Q: How can a nanobody grip a site that mixes greasy side chains, charged groups and exposed backbone? The target is TsaB, the dimerization subunit of a tRNA threonylcarbamoyltransferase complex from Candidatus Saccharibacteria.

Target: MIVLLDTSTPVCRLFFNEDDWQYANEWEAHRELAKGLLAYLQSQLTAQGKTLKDITGLVAYRGPGSFTGLRIGISVLNSLAYAAQVPIVGETGDDWRAKGIARLARGENDEIVLPEYGGEANITTPRK

Starting nanobody: EVQLVESGGGLVQAGGSLRLSCVASGIISSRNTMAWYRQPPGNERDWVATIIGTRLEYADSVKGRFTVSRDNAKNTLYLQMNSLEPEDTATYYCWDVNRNIWGQGTLVTVSS

The predicted pose of the binder on its target:
Amino acid sequence: MIVLLDTSTPVCRLFFNEDDWQYANEWEAHRELAKGLLAYLQSQLTAQGKTLKDITGLVAYRGPGSFTGLRIGISVLNSLAYAAQVPIVGETGDDWRAKGIARLARGENDEIVLPEYGGEANITTPRK
Amino acid sequence: EVQLVESGGGLVQAGGSLRLSCVASGIISSRNTMAWYRQPPGNERDWVATIIGTRLEYADSVKGRFTVSRDNAKNTLYLQMNSLEPEDTATYYCWDVNRNIWGQGTLVTVSS
Repeated sequence: MIVLLDTSTPVCRLFFNEDDWQYANEWEAHRELAKGLLAYLQSQLTAQGKTLKDITGLVAYRGPGSFTGLRIGISVLNSLAYAAQVPIVGETGDDWRAKGIARLARGENDEIVLPEYGGEANITTPRK
Repeated sequence: EVQLVESGGGLVQAGGSLRLSCVASGIISSRNTMAWYRQPPGNERDWVATIIGTRLEYADSVKGRFTVSRDNAKNTLYLQMNSLEPEDTATYYCWDVNRNIWGQGTLVTVSS
């Protein structure tokens, strides 16, 4: 299965590509995100009768959003991708899950996902 | 429990057409991501096409010649292959990406 994760807010949103894409497992992580995210993922997999070994790919939401939350979530997924030897892709926009699934389905792998650098760019005046 | 079985392969002359079928032994959700891959003799498995919901994507090498469709009532995924070339010779596999289930493949041979 593919696991999709959005840590851009204090509410961690976890998705699986099994059935309904609109279903999210939400966790009020706040300060516990770094410490508890892997255990939370394992508990949600167990609730589905699965383990970490059932993961075949990962999709990380890259932002915009909480810089700290995104870094934690993306770092956990990058580490999991490396340890499990599964592909990982990072995406943005409202359709980030569908785009991520499509990229994994065609064999793409970012290997390491980085948070989107947002909010700093202000392109109101083109430079020569 | 769920198995995928490809069929419709065979020998075809260059410029010809074939339609491949991938039949599931269980219910395929209309929302499952399904893909076609092919493995040319002695080579790695290459991506051909994906259907995700209503979205269709194709490898550049087959775009305009191949069409993916699905019939949810029959639990069947199709690959319509037109204007076949010798380079299309391969074993074709369907993949249920959601369940991570692959079919056993169907051989397509395109003669010049």

A: It has to bury nonpolar surface while giving polar groups partners to replace water. All structures and binding effects here are computed predictions, not measurements. Numbering runs sequentially along each chain, and changes are made to the template, the best nanobody so far.

Q: What does valine 97 to leucine do? This CDR3 valine only grazes target Ile2, Asn17 and Ala105.

A: Predicted affinity rises sharply, and this becomes the template. Leu97 nestles against target Ile2, Leu104 and Ala105, and its backbone hydrogen-bonds to Thr56. The longer side chain probably fills a hydrophobic hollow. Binder Arg55 and Asn98 also form new hydrogen bonds, though Asn98 gives up its bond to target Asn17's backbone.

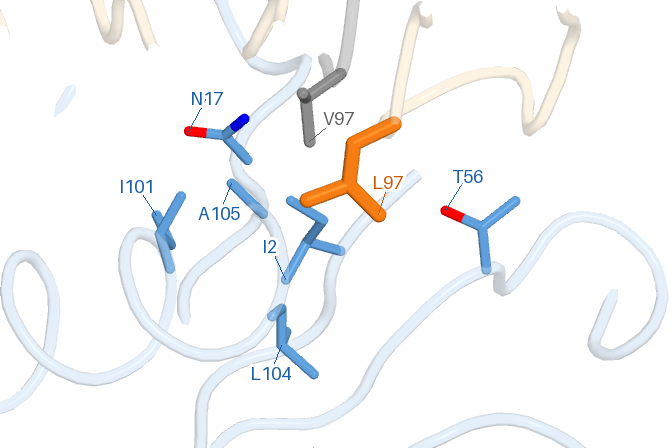
Valine 97 (old side chain, gray) to leucine (new, orange), with target Ile2, Leu104 and Ala105 in blue. Here and below, any dashes link polar atoms that lie close in one sampled model; the text counts only contacts that most of the models share.

Q: And isoleucine 52 to valine with leucine 97 to isoleucine? Ile52, in CDR2, touches target Ile101 and Ala102, while Leu97 occupies that hollow.

A: The modelled interface deteriorates badly, leaving no reliable binding arrangement. Either shortening one side chain or rebranching the other could spoil the fit.

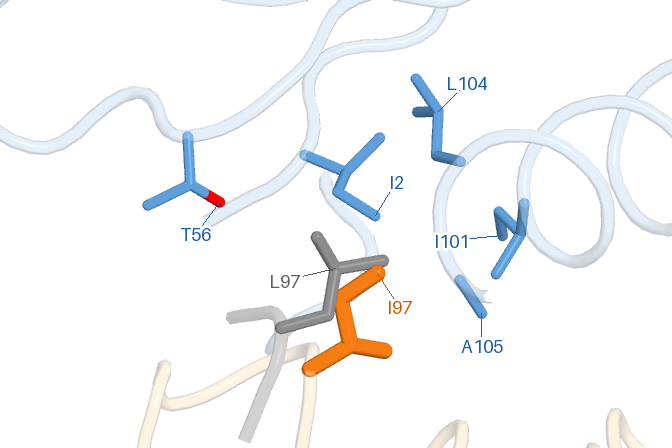
Leucine 97 to isoleucine, near target Ile2 and Leu104.

Q: What about arginine 31 to lysine in CDR1? The arginine hydrogen-bonds with target Asn17 and Asp19 and lies against Asp19 and Asp20.

A: Predicted affinity holds about level, and the template stays. Lys31 touches only target Asp20, and binder Arg55 loses its bond to target Ala98. Positive charge near this acidic loop may suffice.

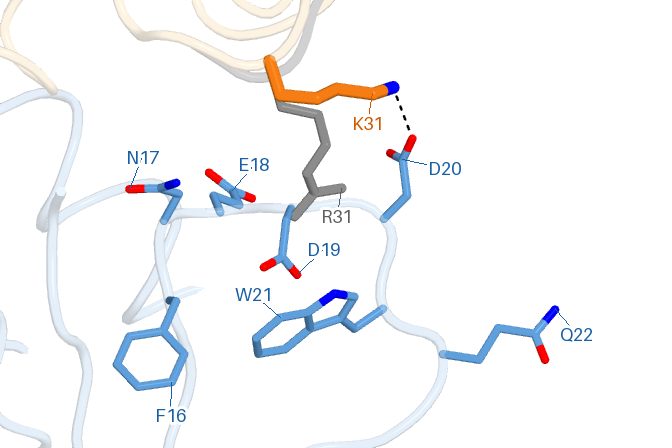
Arginine 31 to lysine, beside target Asp19 and Asp20.

Q: How does threonine 33 to serine fare with leucine 97 to valine? Thr33, in CDR1, bonds to target Asn17 and touches Ile101; Leu97 meets target Ile2, Leu104 and Ala105.

A: The pair is predicted to impair binding severely. Ser33 keeps the hydrogen bond but loses target Ile101, and Val97 reaches only target Ala105. Lost nonpolar contact seems to outweigh a new salt bridge from binder Arg99 to target Asp19.

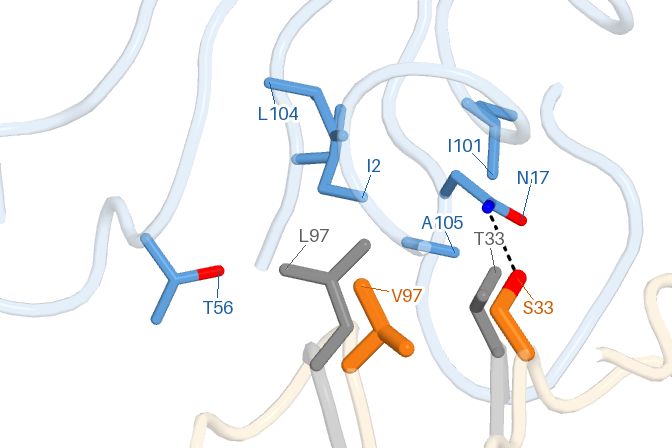
Threonine 33 to serine and leucine 97 to valine, with target Ile2, Asn17 and Ile101.

Q: And asparagine 98 to serine? In CDR3, Asn98 bonds to target Asn17 and touches Glu18, while its backbone bonds to target Met1 and Thr56.

A: Predicted affinity falls. Serine retains only the backbone bonds, perhaps being too short for the other contacts.

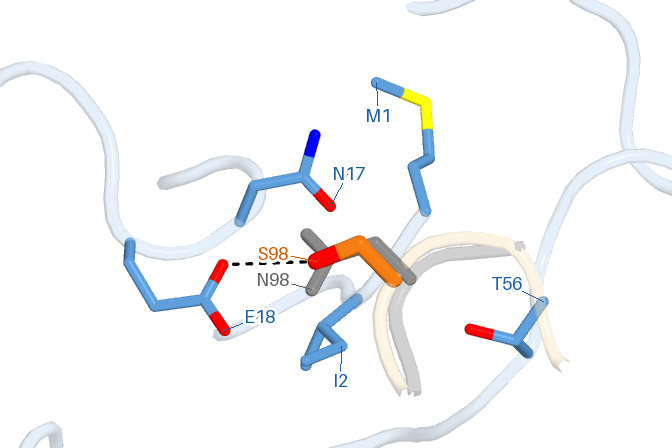
Asparagine 98 to serine, near target Met1, Asn17 and Thr56.

Q: Next door, Arg99 just brushes target Glu18 and Thr56. What follows from arginine 99 to asparagine?

A: The modelled interface improves, making this the template. Asn99 merely skims target Thr56, and binder Arg31 loses a bond to target Asp19, so the contacts do not explain the gain.

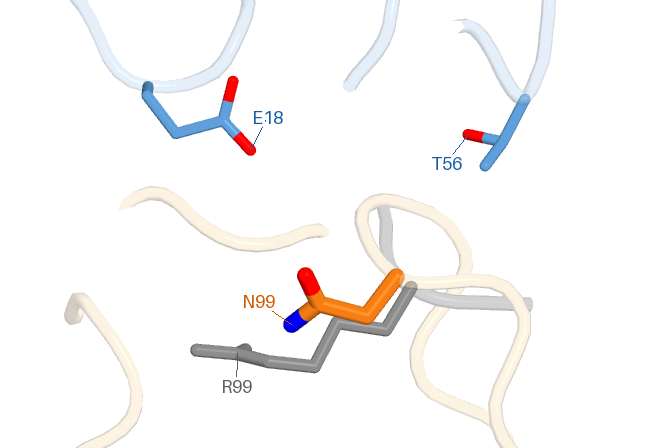
Arginine 99 to asparagine, with target Glu18 and Thr56.

Q: What of arginine 55 to valine plus asparagine 98 to threonine? Arg55, in CDR2, rests on target Ala98 and bonds to its backbone; Asn98 bonds to target Met1, Asn17 and Thr56.

A: Predicted affinity falls steeply. Thr98 keeps those bonding partners, whereas Val55 has no lasting contact. That casts suspicion on losing the arginine, though neither change is isolated.

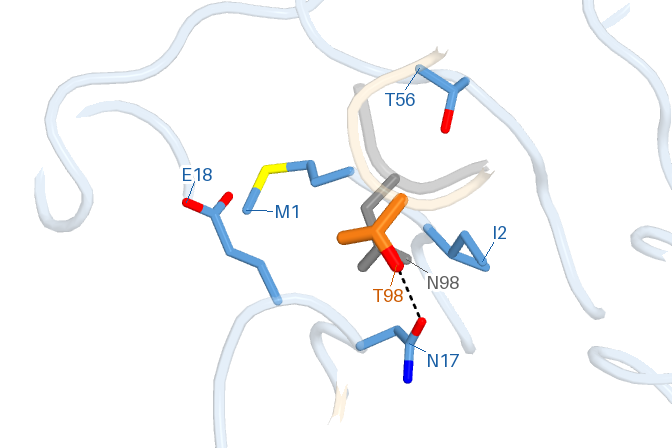
Asparagine 98 to threonine, among target Met1, Asn17 and Glu18.

Q: And arginine 31 to lysine with threonine 33 to valine? In this template they touch target Asp19 and Ile101, respectively.

A: Together they are predicted to improve binding, and both carry forward. Lys31 forms a salt bridge with target Asp20, and Val33 contacts target Ile2 as well as Ile101. A methyl in place of a hydroxyl plausibly suits those isoleucines. Lysine alone is neutral in an earlier template, but its salt bridge may contribute here.

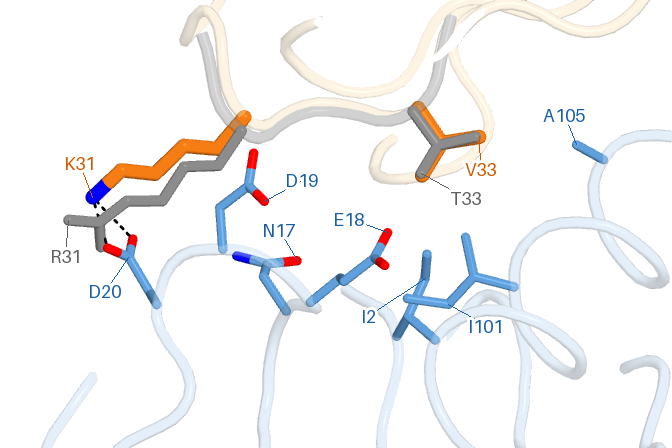
Arginine 31 to lysine and threonine 33 to valine, with target Ile2, Asp20 and Ile101.

Q: What does asparagine 98 to leucine do, given the asparagine's bonds to target Met1, Asn17 and Thr56?

A: The modelled interface deteriorates greatly. Leu98 keeps the backbone bonds and leans on target Ile2 and Asn17, but its side chain cannot hydrogen-bond. That may be the cost, along with binder Arg55's lost bond to target Ala98.

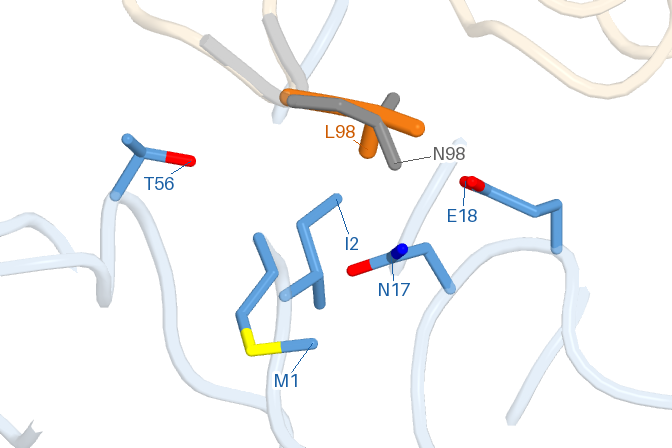
Asparagine 98 to leucine, beside target Ile2 and Asn17.

Q: Binder Val33 sits against target Ile2 and Ile101. How about valine 33 to leucine?

A: Predicted affinity falls a long way, and the nanobody cannot be placed with confidence. The space is probably too tight for leucine.

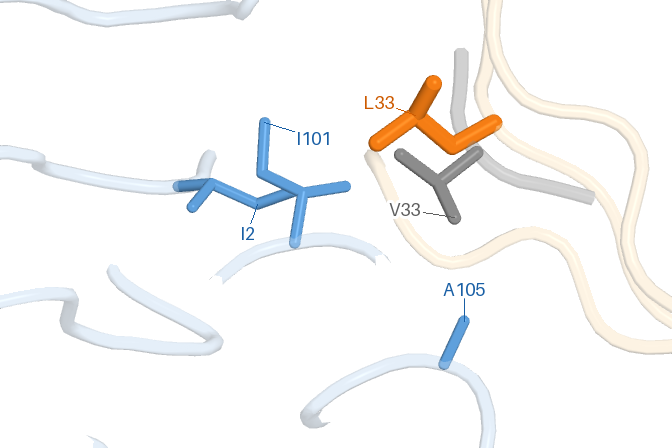
Valine 33 to leucine, overlaid on the template's pose, with target Ile2, Ile101 and Ala105.

Q: And alanine 35 to phenylalanine with isoleucine 52 to tyrosine? Ala35, in CDR1, scarcely reaches target Ala105, and Ile52 touches target Ile101.

A: This design is predicted to impair binding greatly, and no dependable complex emerges. Either ring, or both, might crowd the target helix.

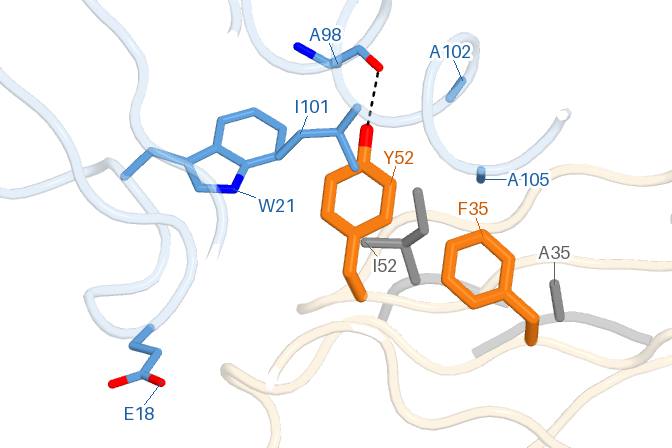
Alanine 35 to phenylalanine and isoleucine 52 to tyrosine, near target Ile101 and Ala105.

Q: What about asparagine 98 to arginine, at the position bonded to target Met1, Asn17 and Thr56?

A: There is a large fall in predicted affinity, with no trustworthy contacts to read. A long, charged side chain may not fit where the backbones approach so closely.

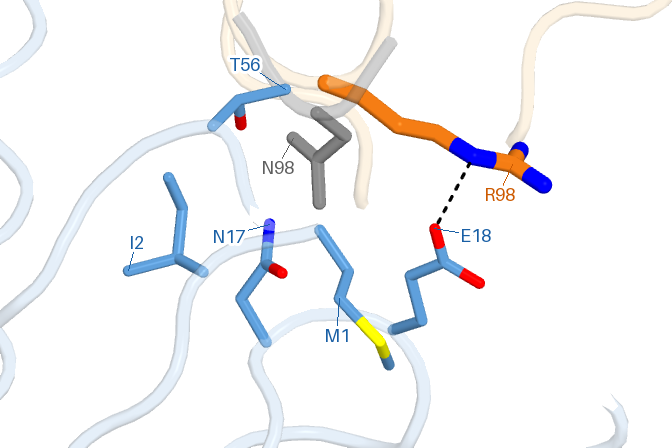
Asparagine 98 to arginine, with target Met1, Asn17 and Thr56.

Q: Asn100 in CDR3 rests against target Thr56. What happens with asparagine 100 to aspartate?

A: The modelled interface deteriorates severely, and the nanobody's placement becomes uncertain. Since the shape is similar, negative charge is the likely problem.

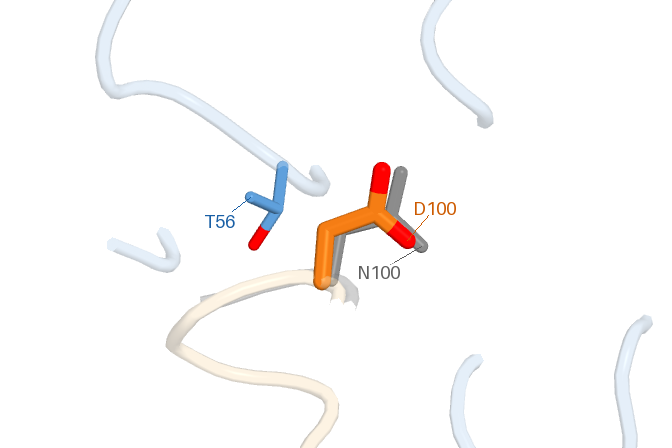
Asparagine 100 to aspartate, overlaid on the template's pose, beside target Thr56.

Q: And threonine 50 to serine with leucine 97 to tyrosine? Thr50, in CDR2, touches target Ala105; Leu97 contacts target Ile2, Leu104 and Thr56.

A: Predicted affinity falls. Tyr97 adds contact with target Gly57 and a bond to Thr56's backbone, but Ser50 hardly reaches target Ala105. Binder Trp95 loses that alanine, and binder Asn98 and Asn100 lose target Thr56. The ring may displace its neighbours, though serine could share the blame.

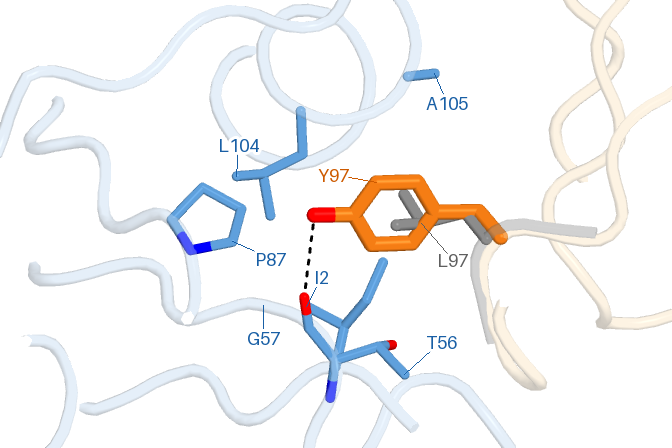
Leucine 97 to tyrosine, among target Ile2, Thr56, Gly57 and Leu104.

Q: What does isoleucine 52 to aspartate do, where the isoleucine lies on target Ile101?

A: Predicted affinity is essentially unchanged, and the template keeps isoleucine. Asp52 only grazes target Ile101, and binder Arg55 loses its bond to target Ala98, suggesting that neither contact is essential.

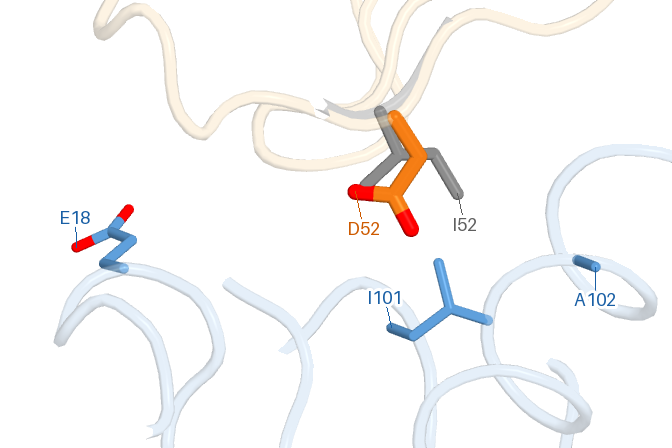
Isoleucine 52 to aspartate, near target Glu18, Ile101 and Ala102.

Q: How about alanine 35 to isoleucine with leucine 97 to glutamine? Ala35 brushes target Ala105, while Leu97 meets target Ile2, Leu104 and Thr56.

A: The combination is predicted to impair binding heavily. Ile35 presses on target Ala105, Gln97 retains only target Ile2, and the nanobody shifts, costing its Tyr37, Arg55 and Trp95 contacts. Added bulk or an amide in a greasy hollow could be responsible.

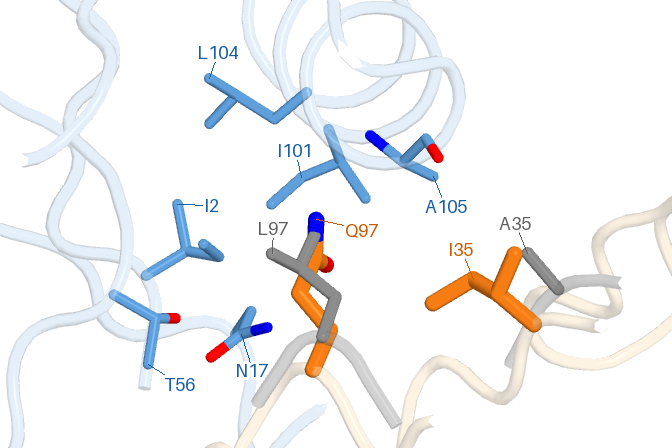
Alanine 35 to isoleucine and leucine 97 to glutamine, with target Ile2, Leu104 and Ala105.

Q: Which design comes out best?

A: The one carrying Lys31, Val33, Leu97 and Asn99, whose predicted affinity is far above the start's and whose interface is confidently modelled.

Final nanobody: EVQLVESGGGLVQAGGSLRLSCVASGIISSKNVMAWYRQPPGNERDWVATIIGTRLEYADSVKGRFTVSRDNAKNTLYLQMNSLEPEDTATYYCWDLNNNIWGQGTLVTVSS

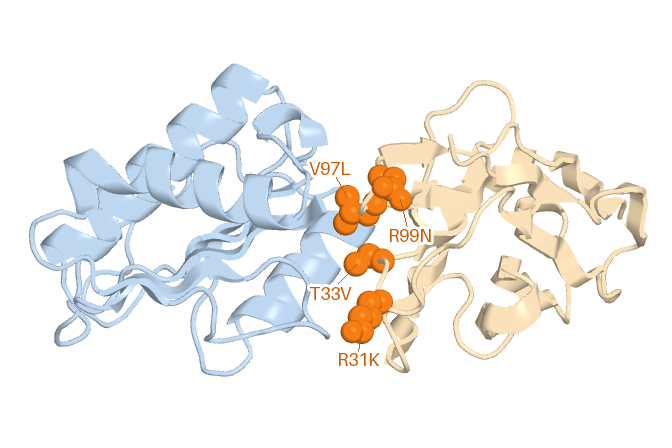
The final complex, with the target pale blue, the binder pale orange and side chains that differ from the start as orange spheres.

Q: So what does this target want from a binder?

A: The predictions favor closely sized aliphatic side chains: Leu97 against target Ile2 and Leu104, and Val33 against target Ile2 and Ile101. Beside them, they favor Asn98, bonded to target Met1, Asn17 and Thr56, and neutral asparagines at binder positions 99 and 100.

Around this core, Lys31 pairs with target Asp20 and Glu57 with target Arg106. Binder Tyr37 and Arg55 bond to target backbone, while binder Trp47, Thr50 and Trp95 cover the end of the target helix. Binder position 52 tolerates aspartate.

The predictions argue against enlarging Val33, replacing Asn98 or putting negative charge at position 100. Designs that replace Leu97 or Arg55, or enlarge Ala35, also fare worse, although that evidence comes from paired changes.